Interviewer: The target is a family 2 glycosyltransferase from Geminocystaceae, possibly just one domain of it: MVSLITTSKDRPRYLMECAKSVNSQLKQPHEWIIVIDGDDHAYEPVKDFVKKLVPQTVFHHAGDVGRNHALRIAHSLVTTDTVGWLDDDDTLHPHCLLECDKDVPFIYTDFYCVRGNAVPVIGIRNTKPYSYDTLLKDNIVFHYHQYSMALYDAVGGIDPTFDTTMDYELCLRLLRDVQPHKINIPLYFYRIHPYSITGRKRDRQILNKQRAINKNNK

The starting design is a 69-residue minibinder: SIDDYDWDVENLTDEEFKKYAPKILDVIEGYDPDMKVRKIEIRLDEDGIVYAKVIDEKGRVAMLIEIFQ

Backbone model:
Amino acid sequence: MVSLITTSKDRPRYLMECAKSVNSQLKQPHEWIIVIDGDDHAYEPVKDFVKKLVPQTVFHHAGDVGRNHALRIAHSLVTTDTVGWLDDDDTLHPHCLLECDKDVPFIYTDFYCVRGNAVPVIGIRNTKPYSYDTLLKDNIVFHYHQYSMALYDAVGGIDPTFDTTMDYELCLRLLRDVQPHKINIPLYFYRIHPYSITGRKRDRQILNKQRAINKNNK
Amino acid sequence: SIDDYDWDVENLTDEEFKKYAPKILDVIEGYDPDMKVRKIEIRLDEDGIVYAKVIDEKGRVAMLIEIFQ
Repeated sequence: MVSLITTSKDRPRYLMECAKSVNSQLKQPHEWIIVIDGDDHAYEPVKDFVKKLVPQTVFHHAGDVGRNHALRIAHSLVTTDTVGWLDDDDTLHPHCLLECDKDVPFIYTDFYCVRGNAVPVIGIRNTKPYSYDTLLKDNIVFHYHQYSMALYDAVGGIDPTFDTTMDYELCLRLLRDVQPHKINIPLYFYRIHPYSITGRKRDRQILNKQRAINKNNK
Repeated sequence: SIDDYDWDVENLTDEEFKKYAPKILDVIEGYDPDMKVRKIEIRLDEDGIVYAKVIDEKGRVAMLIEIFQ
């Protein structure tokens, strides 16, 4: 059984399409844990819509704690052996959870890229072949991915000192001694946002990526 | 299946169509499985990019798909 986790801040409307994609899964998750990292009032209108589509949804209001802490809270609420990652602005292919129903410690897939607004423009992308050395150079384990909670607990979970790139840093630790199972099917729709990253935010992400690499290249 | 749809094919060989049409349908099914599709226009451009335009039952462009080689 798999638990999906999602964090959301300041964009409640994205959860509507996200929830439609969970409702469309050929194999339903046991639970869908959504940690709201912001003002509760902004999310109240969307909760009923989401719960009607996906009754196994659990909302948790964390306050304004930051994405790294919201993700730690989301993992602490998981009641199953397996956690799958779904970002609030993305959607799953209907076959995703069925294809990933395998008794292995870590799975990841290929993905599609989505851009545009009124008319979506969808590009087909494949990921690079996996090696840990390649992962140390580039985040090739991107979306979709799921892993055992035992593995997550064994590596100590999300490092709270990473306020960006925490997902990449976690994957470096999850996969240090574990070969992932790659499903070569695009099972996730990743949204590309049309604005550029400013210098300060870009600089922080670059520094945290290098710090994650330095921490885990031993 | 491929045969269930009205395709408007430009500048693709039969082999290219057979290669790309299933990928186009997987995008449609995966992103909007409930959409009623009237027509799919598919073409290969001079740069080797496959484009698809998905037209719904109201005649509107509902989705664009790009396949890079």

Where do they meet?

Designer: The binder's fourth strand pairs, backbone to backbone, with the target's stretch from Pro120 to Ile124. There, binder Glu66 also forms a salt bridge with target Arg115. The binder's first helix covers a largely hydrophobic patch that includes target Tyr112, Val114, Ile122 and Phe189. All structures and binding effects discussed here are predicted by computation, not measured in a laboratory.

Interviewer: The first variant combines V27A, Y31K, L64F and E66D. What do the original residues do, and what happens?

Designer: Binder Val27 and Tyr31 cover that patch, Leu64 rests on target Val119 and Val121, and Glu66 makes the salt bridge. The variant is expected to reduce affinity sharply. No reliable binding arrangement emerges, so I cannot single out a mutation, though a charge on the patch or a shorter reach toward target Arg115 could contribute.

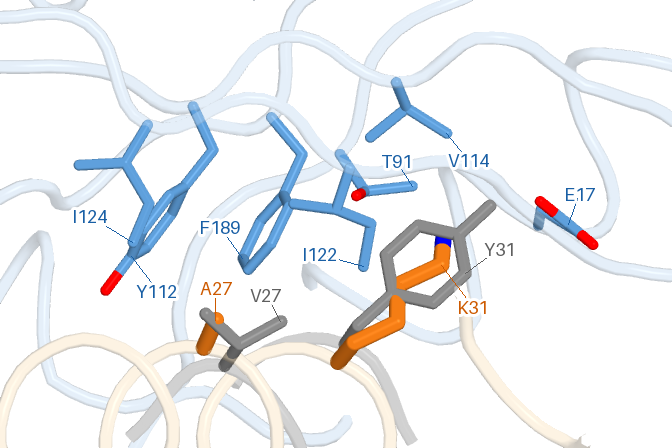
Binder mutations Y31K and V27A, with old side chains gray, new ones orange, and target residues including Tyr112, Ile122 and Phe189 blue. Here and below, any dashes link polar atoms that lie close in one sampled model; the discussion ignores those that don't recur across predictions.

Interviewer: What about V27Y, G30N, Y31M and I67L, again from the starting design?

Designer: Besides the same helix pair, this changes binder Gly30, which grazes target His93 and Pro94, and binder Ile67, which lies on target Ile124. A large drop in affinity is predicted, and the binder's placement becomes uncertain. Perhaps the bulkier residues at 27 and 30 crowd the helix against the target.

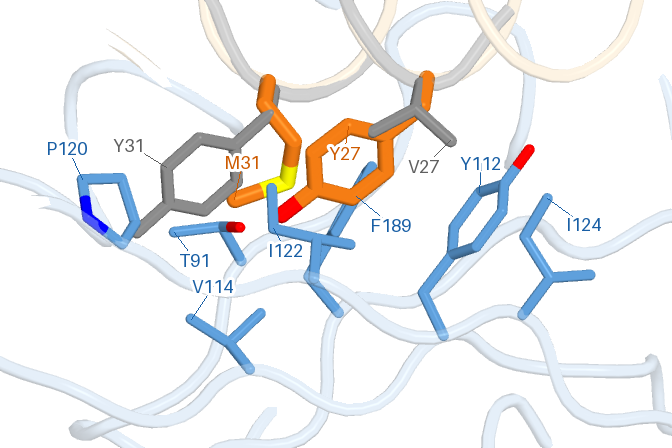
V27Y and Y31M laid onto the earlier design's pose, near target Tyr112, Val114 and Ile122.

Interviewer: And V61I with L64I?

Designer: Binder Val61, in a loop, just brushes target Val119, while Leu64 contacts target Val119 and Val121. Affinity is expected to stay about the same. The isoleucines reproduce those contacts, as similar hydrophobic side chains often do. The starting design remains the running best.

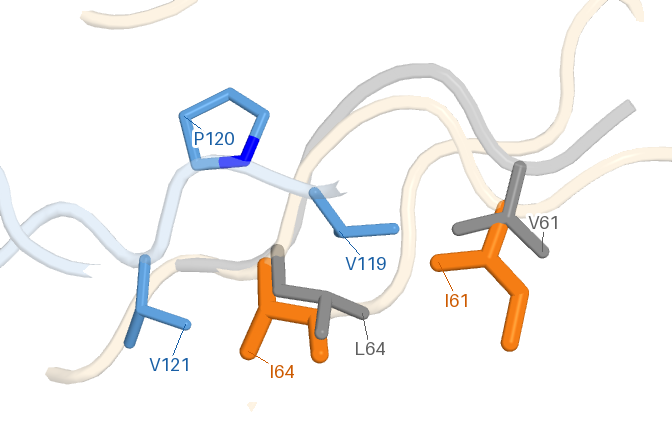
L64I and V61I beside target Val119, Pro120 and Val121.

Interviewer: How do L64K and I65V fare?

Designer: Binder Leu64 touches those valines and makes backbone hydrogen bonds to target Pro120 and Ile122, while Ile65 scarcely reaches target Ile122. The pair is expected to enhance affinity, and both mutations enter the running best. Binder Lys64 keeps the backbone bonds and the contact with target Val121 but gives up Val119. Binder Val65 only skims target Ile122 and Ile124. These contacts do not explain the gain.

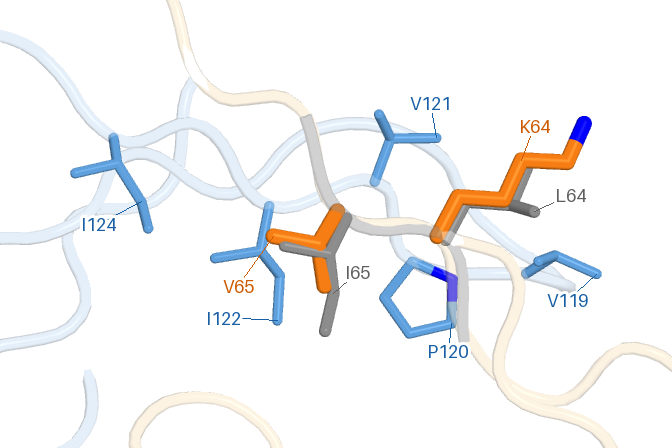
L64K and I65V with target Val119, Val121, Ile122 and Ile124.

Interviewer: On that background, what do D26Y and E66L do?

Designer: Binder Asp26 hydrogen-bonds to target His93 and Tyr112, and Glu66 pairs with target Arg115. Replacing both is expected to reduce affinity greatly. There is no dependable model of the complex, but leucine cannot form a salt bridge and tyrosine may not fit where aspartate does. Either could matter.

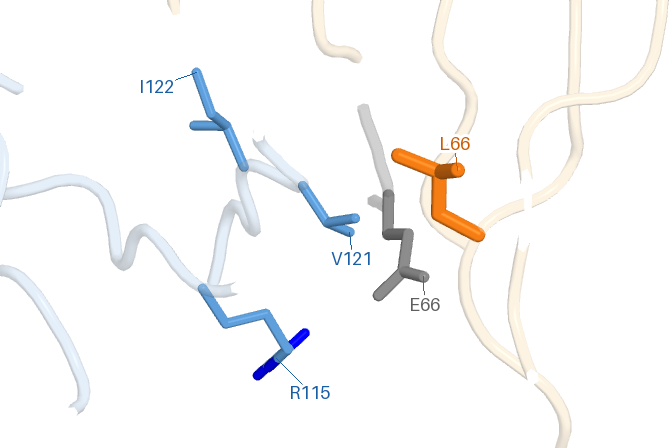
E66L laid onto the earlier design's pose, with target Arg115, Val121 and Ile122.

Interviewer: Suppose the mutations are E29S, E66L, I67V and F68Q.

Designer: Binder Glu29 lightly touches target Pro94. Along the binder strand, Glu66 holds the salt bridge, Ile67 sits on target Ile124, and Phe68 grazes target Ile124 and Arg125. Predicted affinity falls steeply, again without a trustworthy placement. Sharing E66L with the previous variant makes the missing charge a suspect, although the other mutations cloud that inference.

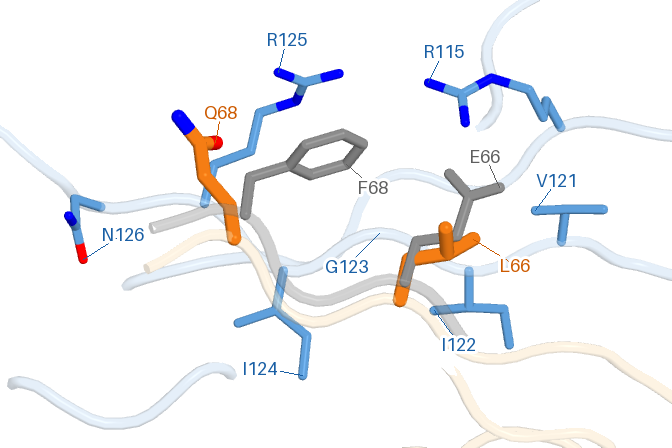
E66L and F68Q laid onto the earlier design's pose, near target Arg115, Ile124 and Arg125.

Interviewer: What comes of K23M, V27A, V61L and F68Y?

Designer: Binder Val27 lies against target Tyr112, Ile122 and Ile124. The others make marginal contacts: Lys23 with target Tyr112 and Ile124, Val61 with target Val119, and Phe68 with target Ile124 and Arg125. This variant is expected to enhance affinity and becomes the running best, with all four mutations carried forward.

Binder Met23 now settles on target Ile124, and Leu61 on target Val119. Binder Ala27 gives up the isoleucine contacts but stays against target Tyr112, adding a hydrogen bond from its backbone. Binder Tyr68 extends the backbone pairing with target Ile124 and leans on Arg125, while the backbone of binder Gln69 bonds to target Asn126. Added hydrophobic contact and longer strand pairing probably help, but no mutation earns the credit alone. V27A also appears in the first variant, so a losing combination can contain an acceptable mutation.

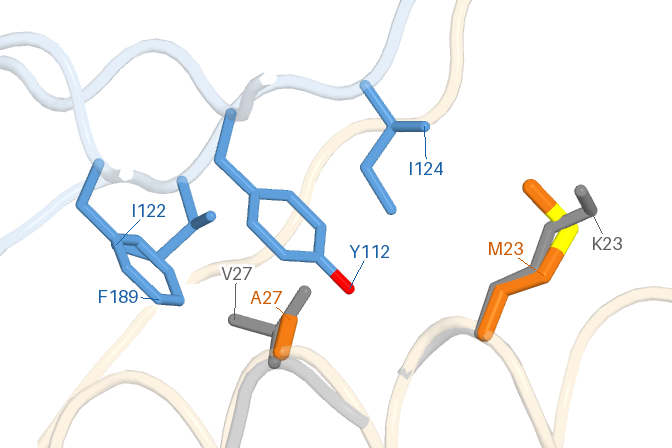
V27A and K23M with target Tyr112, Ile122, Ile124 and Phe189.

Interviewer: From there, what about A62I, K64E, E66Y and I67L?

Designer: All lie on the binder's fourth strand. Ala62 brushes target Val119 and Pro120, Lys64 and Glu66 contact target Val121, Glu66 also reaches target Arg115, and Ile67 meets target Ile124. The combination is expected to reduce affinity substantially. Backbone pairing at 64 and 66 survives, but the salt bridge disappears, as do binder Tyr68's packing with target Arg125 and binder Gln69's bond to target Asn126. Strand pairing alone seems insufficient.

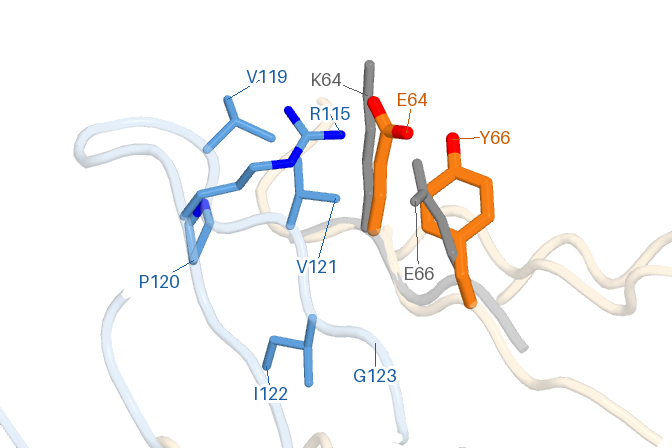
E66Y and K64E near target Arg115, Val119 and Val121.

Interviewer: And T13N, E41K, D45A and K64I?

Designer: Binder Thr13, Glu41 and Asp45 have no consistent contact with the target, whereas Lys64 lies on target Val121. Essentially no change in affinity is expected, so the running best stands. Binder Ile64 keeps the backbone bonds and regains target Val119 without evident benefit. That suggests lysine itself is not essential to the earlier gain from L64K and I65V.

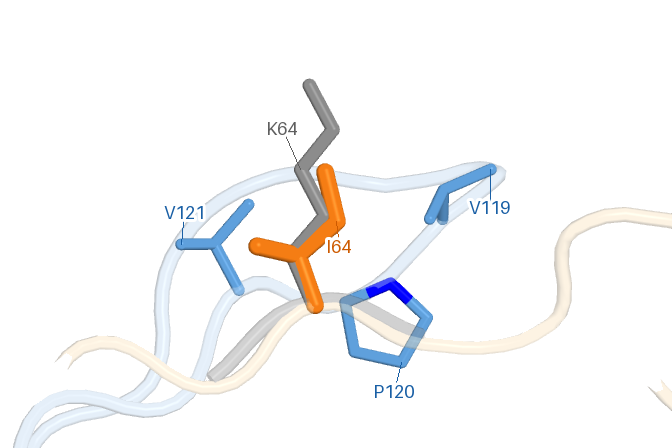
K64I beside target Val119, Pro120 and Val121.

Interviewer: What happens with D26N and E66P?

Designer: Binder Asp26 bonds to target His93 and Tyr112. Binder Glu66 supplies both the salt bridge and backbone bonds to target Ile122 and Ile124. This pair is expected to reduce affinity. Binder Asn26 keeps its partners and adds a bond to the backbone of target Pro186. Binder Pro66 touches target Val121 and Gly123 but loses the salt bridge and backbone bonds, and binder Ile67 and Tyr68 lose their hold too. Proline has no backbone NH to donate, so disrupted pairing plausibly outweighs the helix's new bonds.

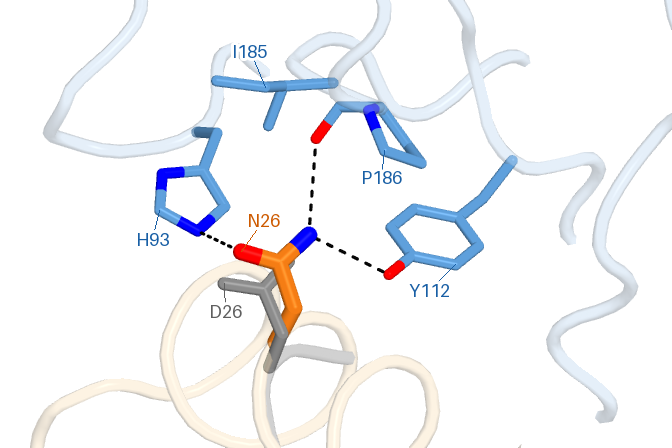
D26N with target His93, Tyr112 and Pro186.

Interviewer: How about A27W with E66Y?

Designer: Binder Ala27 sits against target Tyr112, and Glu66 engages target Arg115. A severe loss of affinity is predicted, with no convincing bound arrangement. Tryptophan may be too large here, echoing tyrosine at 27, but the variant also removes the charge at 66, so the causes cannot be separated.

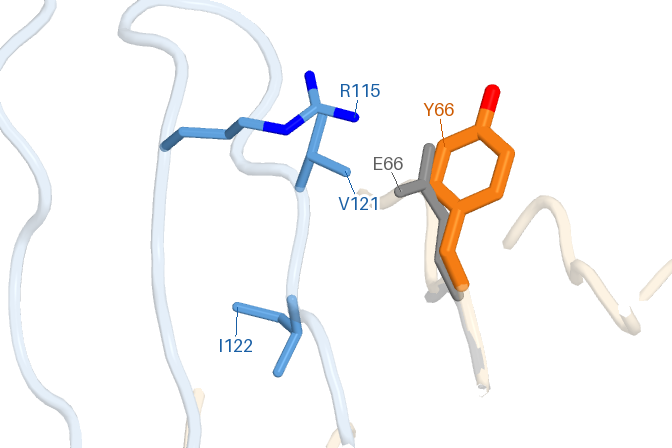
E66Y laid onto the earlier design's pose, beside target Arg115, Val121 and Ile122.

Interviewer: What do Y31I and A62S change?

Designer: Binder Tyr31 spans target Val114, Pro120, Ile122 and Phe189, while Ala62 hardly touches target Val119 and Pro120. Expected affinity is roughly unchanged, and neither mutation is kept. Binder Ile31 retains target Ile122 and Phe189, and Ser62 stays peripheral. Binder Asp26 trades its side-chain hydrogen bonds for a backbone bond to target His93, while Glu29 gains a bond to target His95 and Met63 reaches target Pro120. A smaller hydrophobic residue appears tolerable at 31, perhaps because other contacts compensate.

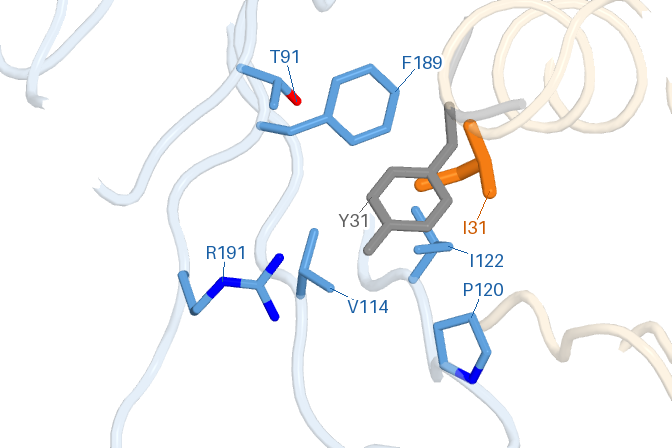
Y31I among target Val114, Pro120, Ile122 and Phe189.

Interviewer: Consider G30I, L61V, A62I and E66M.

Designer: Binder Gly30 skirts target His93, Pro94 and Phe189, Leu61 rests on target Val119, Ala62 is marginal, and Glu66 pairs with target Arg115. Together the mutations are expected to reduce affinity sharply. Binder Ile30 makes fuller contact with its neighbors, but Ala27 loses target Tyr112, suggesting a displaced helix. Binder Val61 and Ile62 touch only lightly. Binder Met66 keeps the backbone pairing without the salt bridge, another plausible cost.

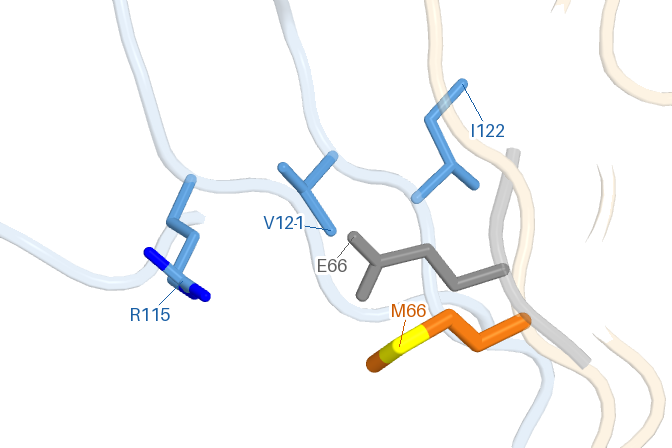
E66M with target Arg115, Val121 and Ile122.

Interviewer: What about K64Y and Y68S?

Designer: Binder Lys64 contacts target Val121, while Tyr68 pairs with the backbone of target Ile124 and lies against Arg125. The variant is expected to reduce affinity. Binder Tyr64 preserves its backbone bonds and adds target Val119, but Ser68 only grazes target Ile124 and Asn126. The looser end of the strand is the likelier cause.

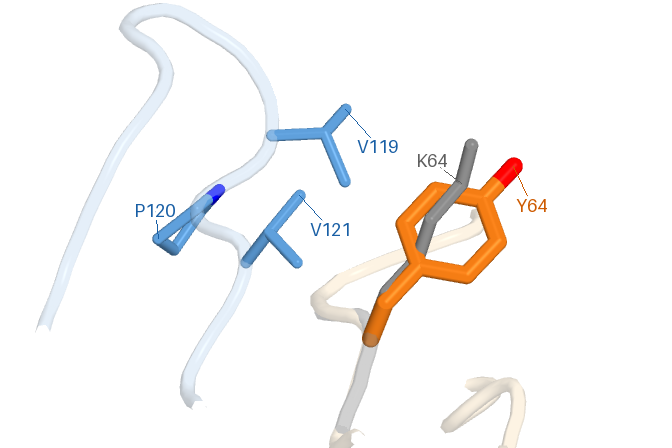
K64Y beside target Val119, Pro120 and Val121.

Interviewer: And K64Y with Y68H?

Designer: The starting contacts are the same, with binder Lys64 on target Val121 and binder Tyr68 on target Ile124 and Arg125. Predicted affinity again falls below the running best. Binder Tyr64 behaves as before, while His68 merely brushes target Asn126. Binder Met63 loses target Ile122, and Gln69 loses its bond to target Asn126. Histidine's smaller, more polar ring seems a poor substitute, though both variants contain K64Y, so I cannot exclude its contribution.

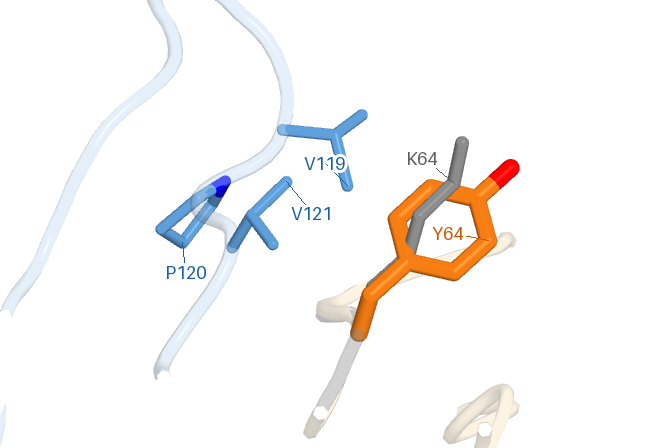
K64Y with target Val119, Pro120 and Val121.

Interviewer: Which design is best overall?

Designer: The one carrying K23M, V27A, V61L, L64K, I65V and F68Y. It is expected to enhance affinity over the start, and its interface is confidently predicted.

Its sequence is: SIDDYDWDVENLTDEEFKKYAPMILDAIEGYDPDMKVRKIEIRLDEDGIVYAKVIDEKGRLAMKVEIYQ

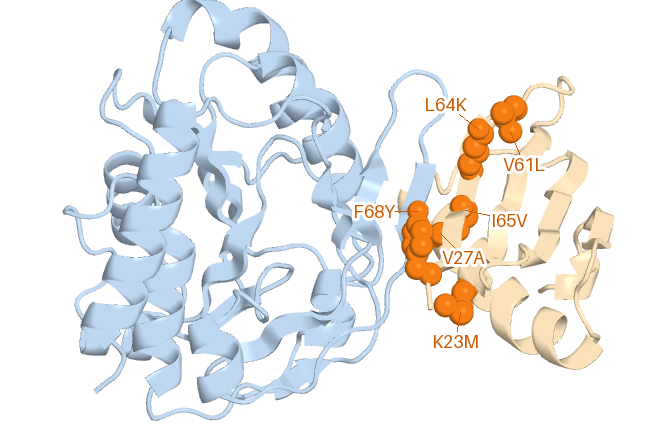
The whole final complex, with the target pale blue, the binder pale orange, and side chains that differ from the start as orange spheres.

Interviewer: What does this target want from a binder?

Designer: The predictions favor a strand paired along target Pro120 to Ile124, with glutamate at binder position 66 facing target Arg115. Every variant replacing that glutamate has lower predicted affinity, although none changes it alone. They also favor tyrosine at 68 against target Arg125, and hydrophobic residues at 61, 63 and 67 against target Val119, Ile122 and Ile124. Binder position 64 is more forgiving, keeping its backbone bonds with varied side chains.

On the binder helix, the favored combination is methionine at 23 on target Ile124, a hydrogen-bonding residue at 26 near target His93 and Tyr112, small residues at 27 and 30, and tyrosine or isoleucine at 31 over target Ile122 and Phe189. The predictions argue against bulk at 27 or 30, proline within the paired strand, serine or histidine at 68, and giving up the salt bridge at 66.